The target was a 4'-phosphopantetheinyl transferase family protein from Achromobacter, or possibly one domain of it. Enzymes of this family attach a phosphopantetheine arm from coenzyme A to carrier proteins.

Target sequence: MRVARSQPGATSLSHSGGHALLATARPGWKVGIDLEAIRPRSVEGLAQWVCSQAERDMLAALPEDARLLRFYQLWTLKEAFIKAAGLDFPADMALVGLQASPSGLALRSPRGSWGACSYRTGADWMASVVWQSPDGSAVDGLEPAWIGAAGCALPVVEMLGRWRTETA

The site centred on a helical stretch bearing the target's Leu46, Gln48 and Trp49, and on a neighbouring loop running from Asp88 through Phe89 and Pro90 to Asp92. Charged residues, including Arg39, Arg41 and Glu79, bordered these hydrophobic side chains. The binder was a nanobody of 118 residues, numbered sequentially rather than by an antibody scheme.

Starting design: QVQLVEYGGGSVQAGGYLRLSCVASGSTLSNYALGWYRQAPGKERELVASIGIRGSTNYADSVKGRFTISRDNAKNTVYLQMNSLKPEDTAVYYCAALSRDDIYKEYWGQGTQVTVSS

The predicted pose of the binder on its target:
């Protein structure tokens, strides 16, 4: 599916496994979305391309099922940032994602203040969305609203995380 | 479908240098991230250098400062300049290409042997 931009509003489209998600925001916002089918596979090779050493260490410390889920969470966040911030594939993907912090997981984002959410949808899909307001700040408490296509029920959506760029 | 062929492997004494090249056919490399893996006997393959679509580079710690990856999209070629070679760099080196459009399909060549003698 292709979405043509007919106005200065922000959009991001992602398509995977016969499904599509479109993220939209008001003019001036930056937004990125990525949707991936979660499939059993070895992730160590791709992680060498796209993850920081700290992220690879985090993945290695997890049992196999949790490792796969975390990898797709990282991947979709990184892809969403590529789309929203115009980053280089794959080298810049190591600069964005998640990191361990005393409070659990913290967002590693491009310059400026960003918000991000990741979701598991329909049990077998991972989706992530990232955004930045026109003045480069994230809006506290902002959470994307899910809207189904006309006449279609929304899939089950489980939010796995919500983050904003932390100040030092 | 991308086909990759490596050139420039061989034997060299420690402290020496080699330049590997990898020529692609079947598609242009401009839409691919490019990299070099190596695999020594009995070890897992290791991505030692990568270069993004827009030219950003990354290196494994074991080769940083000694190896340089570069790409020439006009010649459909990626290079690995390997300086200050050590016996532990001995491995088969594989050129690799990764498309953003199909991240689960990685193309790589047959490999070229690099042997560094002490």
């Amino acid at each position: 599916m292709r979405v043509a931009r007919s106005q200065p509003g922000a959009t991001s489209l992602s398509h995977s496994g016969g499904h599509a998600l479109l993220a939209t925001a008001r003019p001036g916002w930056k937004v990125g979305i990525d949707l991936e089918a979660i499939r059993p596979r070895s992730v160590e090779g791709l992680a060498q391309w796209v993850c920081s050493q700290a992220e690879r260490d985090m993945l290695a410390a997890l049992p196999e099922d949790a490792r796969l889920l975390r990898f797709y969470q990282l991947w979709t966040l990184k892809e969403a940032f590529i789309k929203a911030a115009g980053l280089d594939f794959p080298a810049d993907m190591a600069l964005v994602g998640l990191q361990a912090s005393p409070s659990g997981l913290a967002l590693r984002s491009p310059r400026g203040s960003w918000g991000a959410c990741s979701y598991r949808t329909g049990a077998d899909w991972m989706a992530s969305v990232v955004w930045q307001s026109p003045d480069g700040s994230a809006v506290d408490g902002l959470e994307p609203a899910w809207i189904g296509a006309a006449g279609c029920a929304l899939p089950v959506v489980e939010m796995l995380g919500r983050w904003r760029t932390e100040t030092a | 479908q991308v086909q990759l062929v490596e050139y420039g492997g061989g034997s060299v004494q420690a402290g020496g240098y080699l330049r590997l090249s990898c020529v692609a056919s079947g598609s242009t490399l401009s839409n691919y991230a490019l990299g070099w893996y190596r695999q020594a006997p009995g070890k897992e393959r290791e991505l030692v250098a990568s270069i993004g679509i827009r030219g950003s580079t990354n290196y494994a710690d074991s080769v940083k400062g000694r190896f340089t990856i570069s790409r020439d999209n006009a010649k459909n070629t990626v290079y690995l300049q390997m300086n200050s070679l050590k016996p532990e760099d001995t491995a088969v080196y594989y050129c690799a290409a990764l498309s953003r459009d199909d991240i689960y399909k990685e193309y790589w060549g047959q490999g070229t042997q690099v042997t560094v003698s002490s």

All complexes were modelled, and every binding outcome was a prediction drawn from those models, not a measurement. Each mutant was made from, and compared with, the best design so far, termed the incumbent.

In the starting design, residues from the framework and all three complementarity-determining regions (CDRs) surrounded the target's Trp49. The binder's CDR2 hydrogen-bonded to the target's Asp88, largely through its backbone, while CDR3 lay against Leu46 and Phe89 and formed a salt bridge with Glu79.

The first mutant changed Ala33 to Lys in CDR1 and ranked far lower than the starting design. The alanine's methyl group had rested against the target's Trp49, Phe89 and Pro90, whereas the mutant could not be placed on the target with confidence. A long, charged side chain probably found neither room nor a polar partner among these rings.

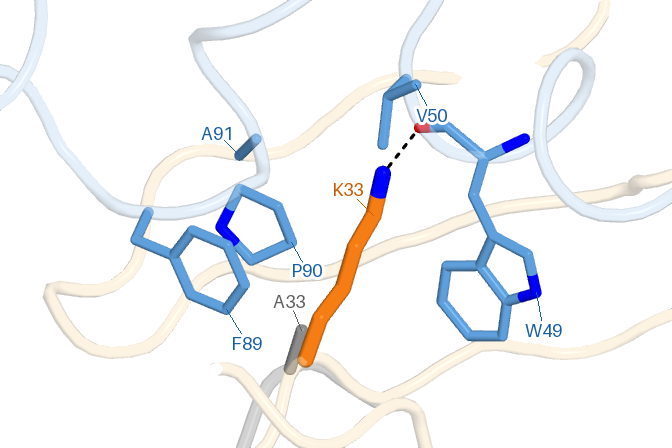
Ala33 to Lys near target Trp49, Phe89 and Pro90, with the old side chain in gray, the new one in orange and the target's residues in blue. Throughout, dashed lines are the polar contacts of just the one model drawn; some don't hold up in repeat predictions, and the text doesn't count them.

Substituting Ser50 to Asn in CDR2 gave a poorer predicted binder. Both side chains lay against the target's Trp49, and the binder's Leu98 gained contact with Leu46, but framework Leu47 no longer packed against Gln48 and Trp49. The larger amide may have fitted awkwardly beside the tryptophan and loosened the adjacent packing.

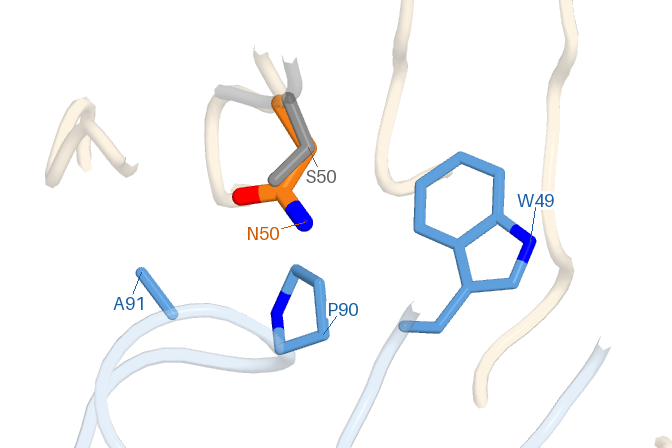
Ser50 to Asn, with target Trp49, Pro90 and Ala91.

With Gly35 to Asp in CDR1, the design ranked far lower. The glycine had only grazed the target's Trp49, and the aspartate mutant yielded no reliable binding pose. Glycine plausibly left space for the indole ring, where a carboxylate would be both crowded and costly to strip of water. A residue with little contact was thus not necessarily free to change.

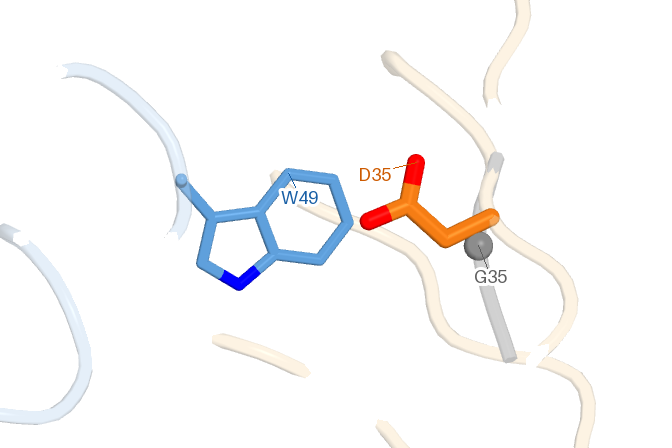
Gly35 to Asp, with target Trp49.

Thr57 to Ile, in CDR2, left the ranking essentially unchanged. Either residue made only marginal contact with the target's Ala91, so the added hydrophobicity had little to act on. Elsewhere, the binder's Tyr37 gained a hydrogen bond to the backbone of Gly45 and Leu98 reached Leu46, while Asn58 and Glu106 lost their packing against Ala91 and Trp49, respectively.

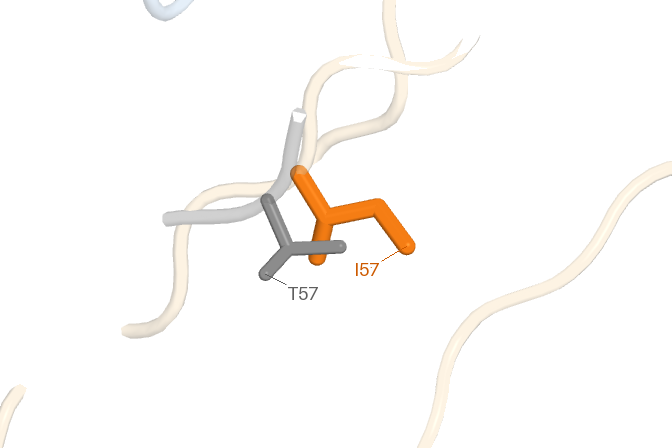
Thr57 to Ile, with no target residue near enough to be drawn.

The mutant carrying Ser56 to Asn, also in CDR2, ranked level with the incumbent. Serine had hydrogen-bonded to the target's Asp88 through both backbone and side chain. Asparagine kept the backbone bond and the packing, but directed its side chain to Asp92, apparently trading one acidic partner for another. The binder's CDR3 gained contacts with Arg39, Arg41 and Leu46, and its Asn58 lost contact with Ala91.

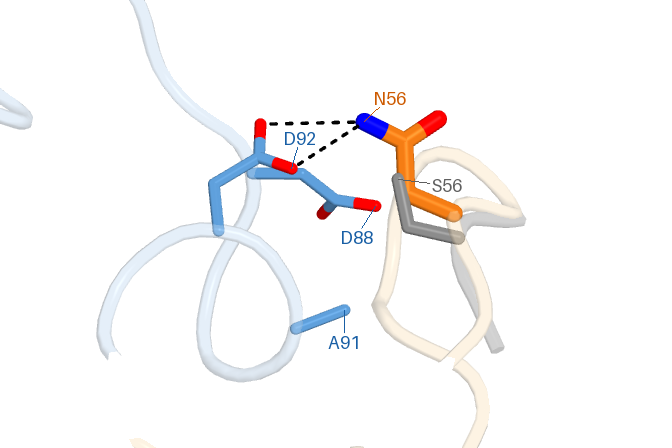
Ser56 to Asn, with target Asp88, Ala91 and Asp92.

Ser50 to Thr in CDR2, combined with Ile103 to Asn in CDR3, was neither a better nor a poorer predicted binder. Threonine packed against the target's Trp49 as serine had, and the packing of the binder's Leu47 survived, suggesting that a compact hydroxyl side chain suited position 50 better than asparagine did. Position 103 exchanged hydrophobic contact with the target's Leu46, Trp75 and Phe89 for a hydrogen bond to Arg39. Opposing effects of the two substitutions could not be excluded.

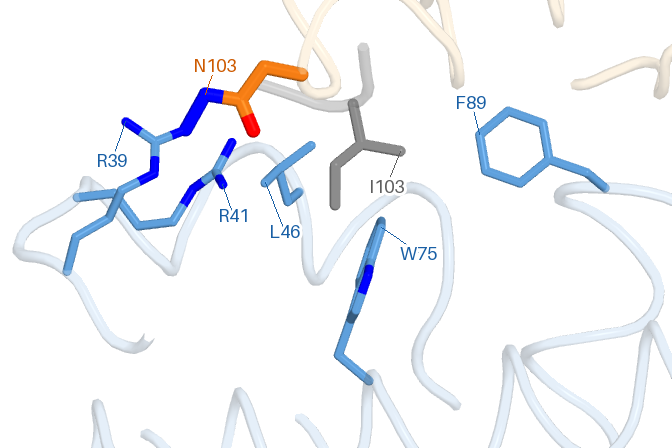
Ile103 to Asn, with target Arg39, Arg41, Leu46, Trp75 and Phe89.

Pairing Ile53 to Thr in CDR2 with Arg100 to Val in CDR3 also made little difference to the ranking. Thr53 kept the backbone hydrogen bond to the target's Asp88 but lost the one to the backbone of Phe89. Val100 still packed against Phe89, although it could not form the arginine's salt bridge with Glu79. Neither lost interaction seemed essential, perhaps because polar groups can recover much of their bonding from water.

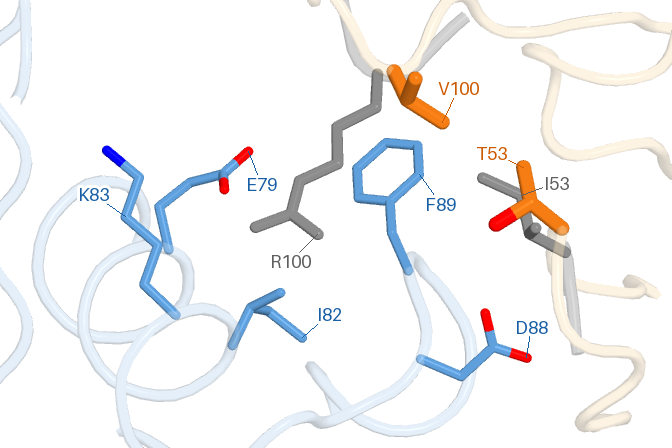
Ile53 to Thr and Arg100 to Val, with target Glu79, Asp88 and Phe89.

After Ser56 to Ile, the design again ranked about equal to the incumbent. The isoleucine packed against the target's Asp88 and Ala91 without the serine's hydrogen bonds, and the binder's Ile53 and Arg54 lost their backbone bonds to the same loop. In their place, Arg54 formed a salt bridge with Asp88, Tyr37 bonded to the backbone of Gly45 and Leu98 met Leu46. CDR2 appeared able to engage this loop in more than one way.

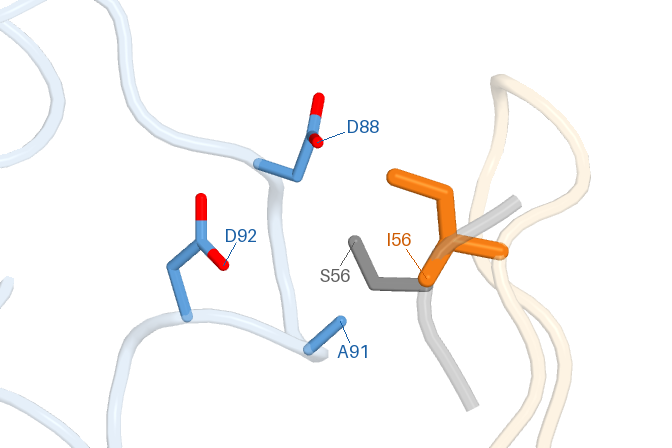
Ser56 to Ile, with target Asp88, Ala91 and Asp92.

Asn58 to Arg, in CDR2, produced a better predicted binder. Asparagine had simply rested against the target's Ala91. The longer arginine packed against Ala94 and hydrogen-bonded to the backbone of Gln48, Trp49 and Cys51. Carbonyl oxygens at the end of a helix often lack partners and suit a positively charged donor, which probably explained the gain. It came despite the nearby like charge of the target's Arg56 and the loss of packing between the binder's Glu106 and Trp49. This mutant became the incumbent, and Arg58 was carried forward.

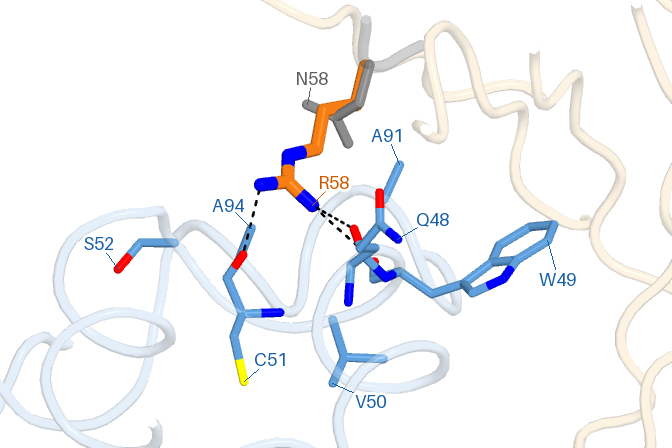
Asn58 to Arg, with target Gln48, Trp49, Cys51, Ala91 and Ala94.

On that background, Arg54 to Leu in CDR2 ranked about the same. Leucine gave up the arginine's hydrogen bond to the backbone of the target's Gly86, but preserved both the packing against Asp88 and the backbone bond to it. The position seemed to need no positive charge, even beside an aspartate. The substitution was not retained from this mutant.

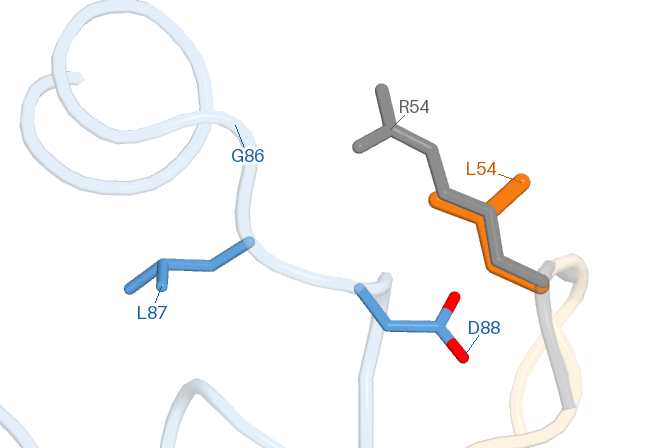
Arg54 to Leu, with target Gly86, Leu87 and Asp88.

Changing Leu98 to Ile in CDR3 gave a comparable predicted binder. Both isomers packed against the target's Trp49 and Phe89, and the binder's Ile103 picked up contact with Phe89. These aromatic rings appeared to accept an aliphatic side chain of this size with either branching pattern.

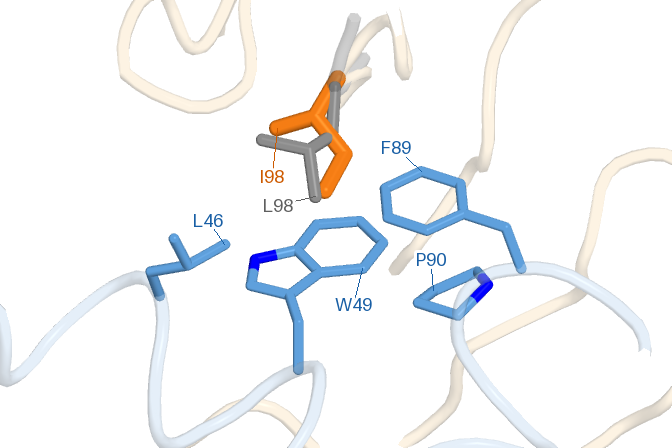
Leu98 to Ile, with target Leu46, Trp49, Phe89 and Pro90.

The ranking held steady with Leu34 to Val in CDR1. Both residues lay at the very edge of contact with the target's Trp49, and no other interaction changed. This side chain usually points into a nanobody's core, which could explain why shortening it left the interface undisturbed.

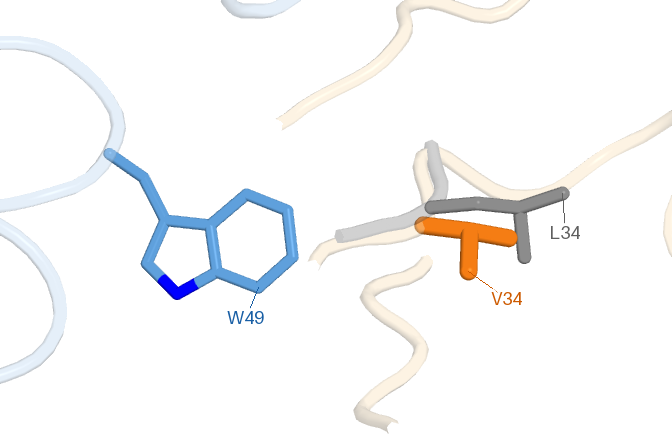
Leu34 to Val, with target Trp49.

Ile53 to Leu and Arg54 to Leu, introduced together in CDR2, ranked higher than the incumbent. Leu53 kept the backbone hydrogen bonds to the target's Asp88 and Phe89 and added packing against Phe89. Leu54 again held on to Asp88 and lost the bond to Gly86. Because Leu54 alone had been neutral on the same background, the gain probably came from Leu53, whose branch lies farther from the backbone than that of isoleucine or threonine and may reach the ring more easily. Leu53 was not tested alone, however, so it might have depended on its neighbour. Both substitutions passed into the new incumbent.

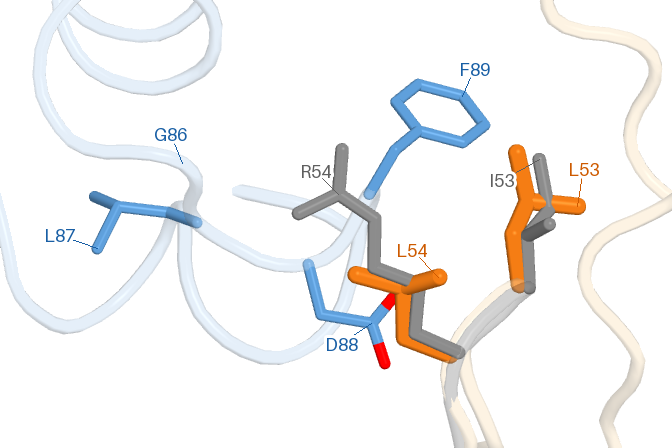
Ile53 to Leu and Arg54 to Leu, with target Gly86, Asp88 and Phe89.

Leu34 to Met in CDR1 brought no clear change in rank. Methionine, like leucine and valine, scarcely reached the target's Trp49, although the binder's Leu98 gained packing against Pro90. The hydrophobic residues tried here seemed interchangeable.

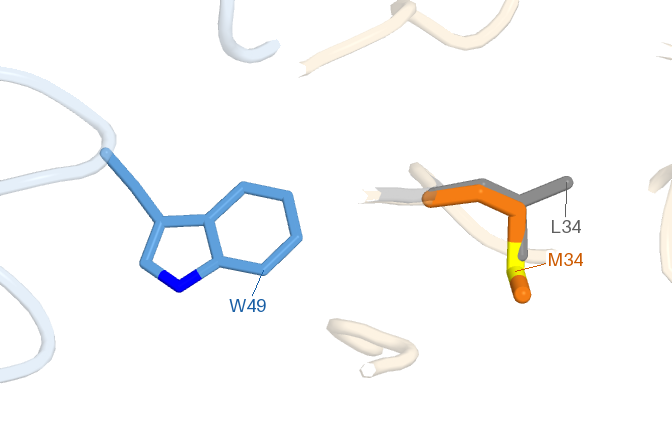
Leu34 to Met, with target Trp49.

With Leu54 to Ile in CDR2, the mutant was a predicted binder on a par with the incumbent. The packing and backbone hydrogen bond to the target's Asp88 persisted, and the binder's Ser56 gained a hydrogen bond to Asp92. Arginine, leucine and isoleucine had all engaged Asp88 alike, suggesting that backbone placement mattered more here than side-chain identity.

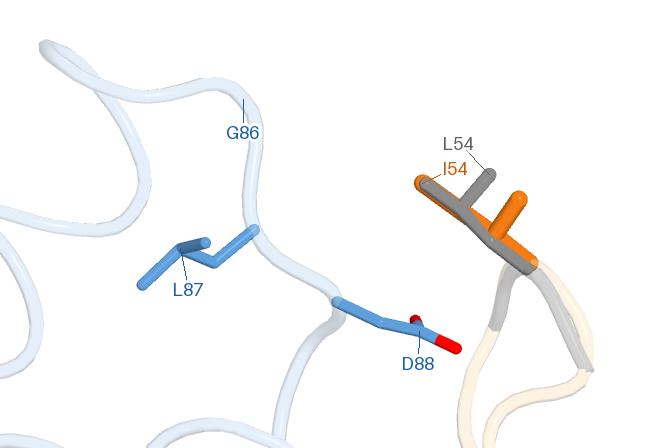
Leu54 to Ile, with target Gly86, Leu87 and Asp88.

Ile103 to Val, in CDR3, ranked neither higher nor lower to any clear degree. In this incumbent, the isoleucine no longer occupied its original hydrophobic patch and only brushed the target's Arg39 and Arg41. The valine mutant formed a backbone hydrogen bond to Arg41. Together with the earlier tolerance of asparagine, this pointed to a peripheral, adaptable position.

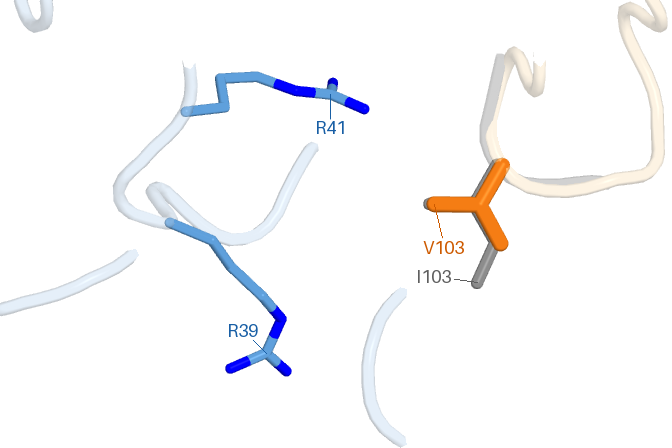
Ile103 to Val, with target Arg39 and Arg41.

Ala33 to Gly, in CDR1, yielded a better predicted binder. Alanine had packed against the target's Phe89 and Pro90, whereas glycine made only glancing contact with these residues and Trp49. Elsewhere, the binder's Tyr37 gained a hydrogen bond to the backbone of Gly45 and Ser56 gained one to Asp92, while the binder's Glu44 came close to the like-charged Glu44 of the target. The contacts did not readily explain the gain, since both new bonds had also appeared in neutral mutants. Removing the methyl group may have eased a tight fit, consistent with the large penalty for lysine. Gly33 was retained.

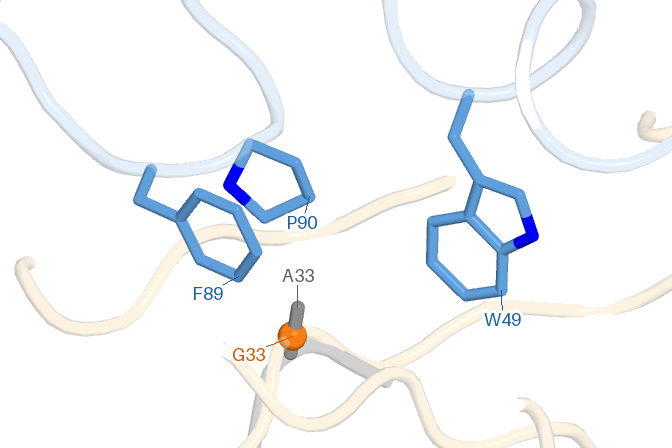
Ala33 to Gly, with target Trp49, Phe89 and Pro90.

This mutant was the best design overall. It combined Ala33 to Gly, Ile53 to Leu, Arg54 to Leu and Asn58 to Arg, ranked far higher than the starting design, and had a confidently predicted interface.

Final design: QVQLVEYGGGSVQAGGYLRLSCVASGSTLSNYGLGWYRQAPGKERELVASIGLLGSTRYADSVKGRFTISRDNAKNTVYLQMNSLKPEDTAVYYCAALSRDDIYKEYWGQGTQVTVSS

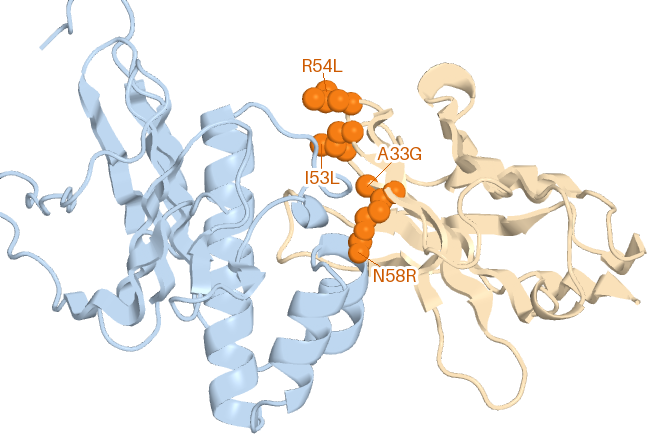
The final complex, with the target in pale blue, the binder in pale orange and the side chains that differ from the starting design as orange spheres.

Overall, the predictions favoured a binder that enclosed the target's Trp49 and Phe89 while leaving them room. In the final model, the binder's Tyr37, Leu47, Ser50, Ala96, Leu98 and Glu106 surrounded Trp49, with Tyr37 and Glu106 also supplying hydrogen bonds. Leu53, Leu98 and Arg100 covered Phe89, and Tyr104 lay against Glu36, Leu46 and Trp75. The favoured side chains were glycine at binder positions 33 and 35, serine or probably threonine at 50, leucine at 53, and leucine or isoleucine at 98. The backbone of positions 53 to 56 held the target's Asp88, with considerable side-chain freedom at 54 and 56, while arginine at 58 supplied a long, positively charged donor for the target's backbone from Gln48 to Cys51. Binder positions 34, 57, 100 and 103 tolerated the substitutions tried without gain. The predictions argued against asparagine at 50 and, most strongly, against adding bulk and charge at 33 or 35, next to the target's tryptophan.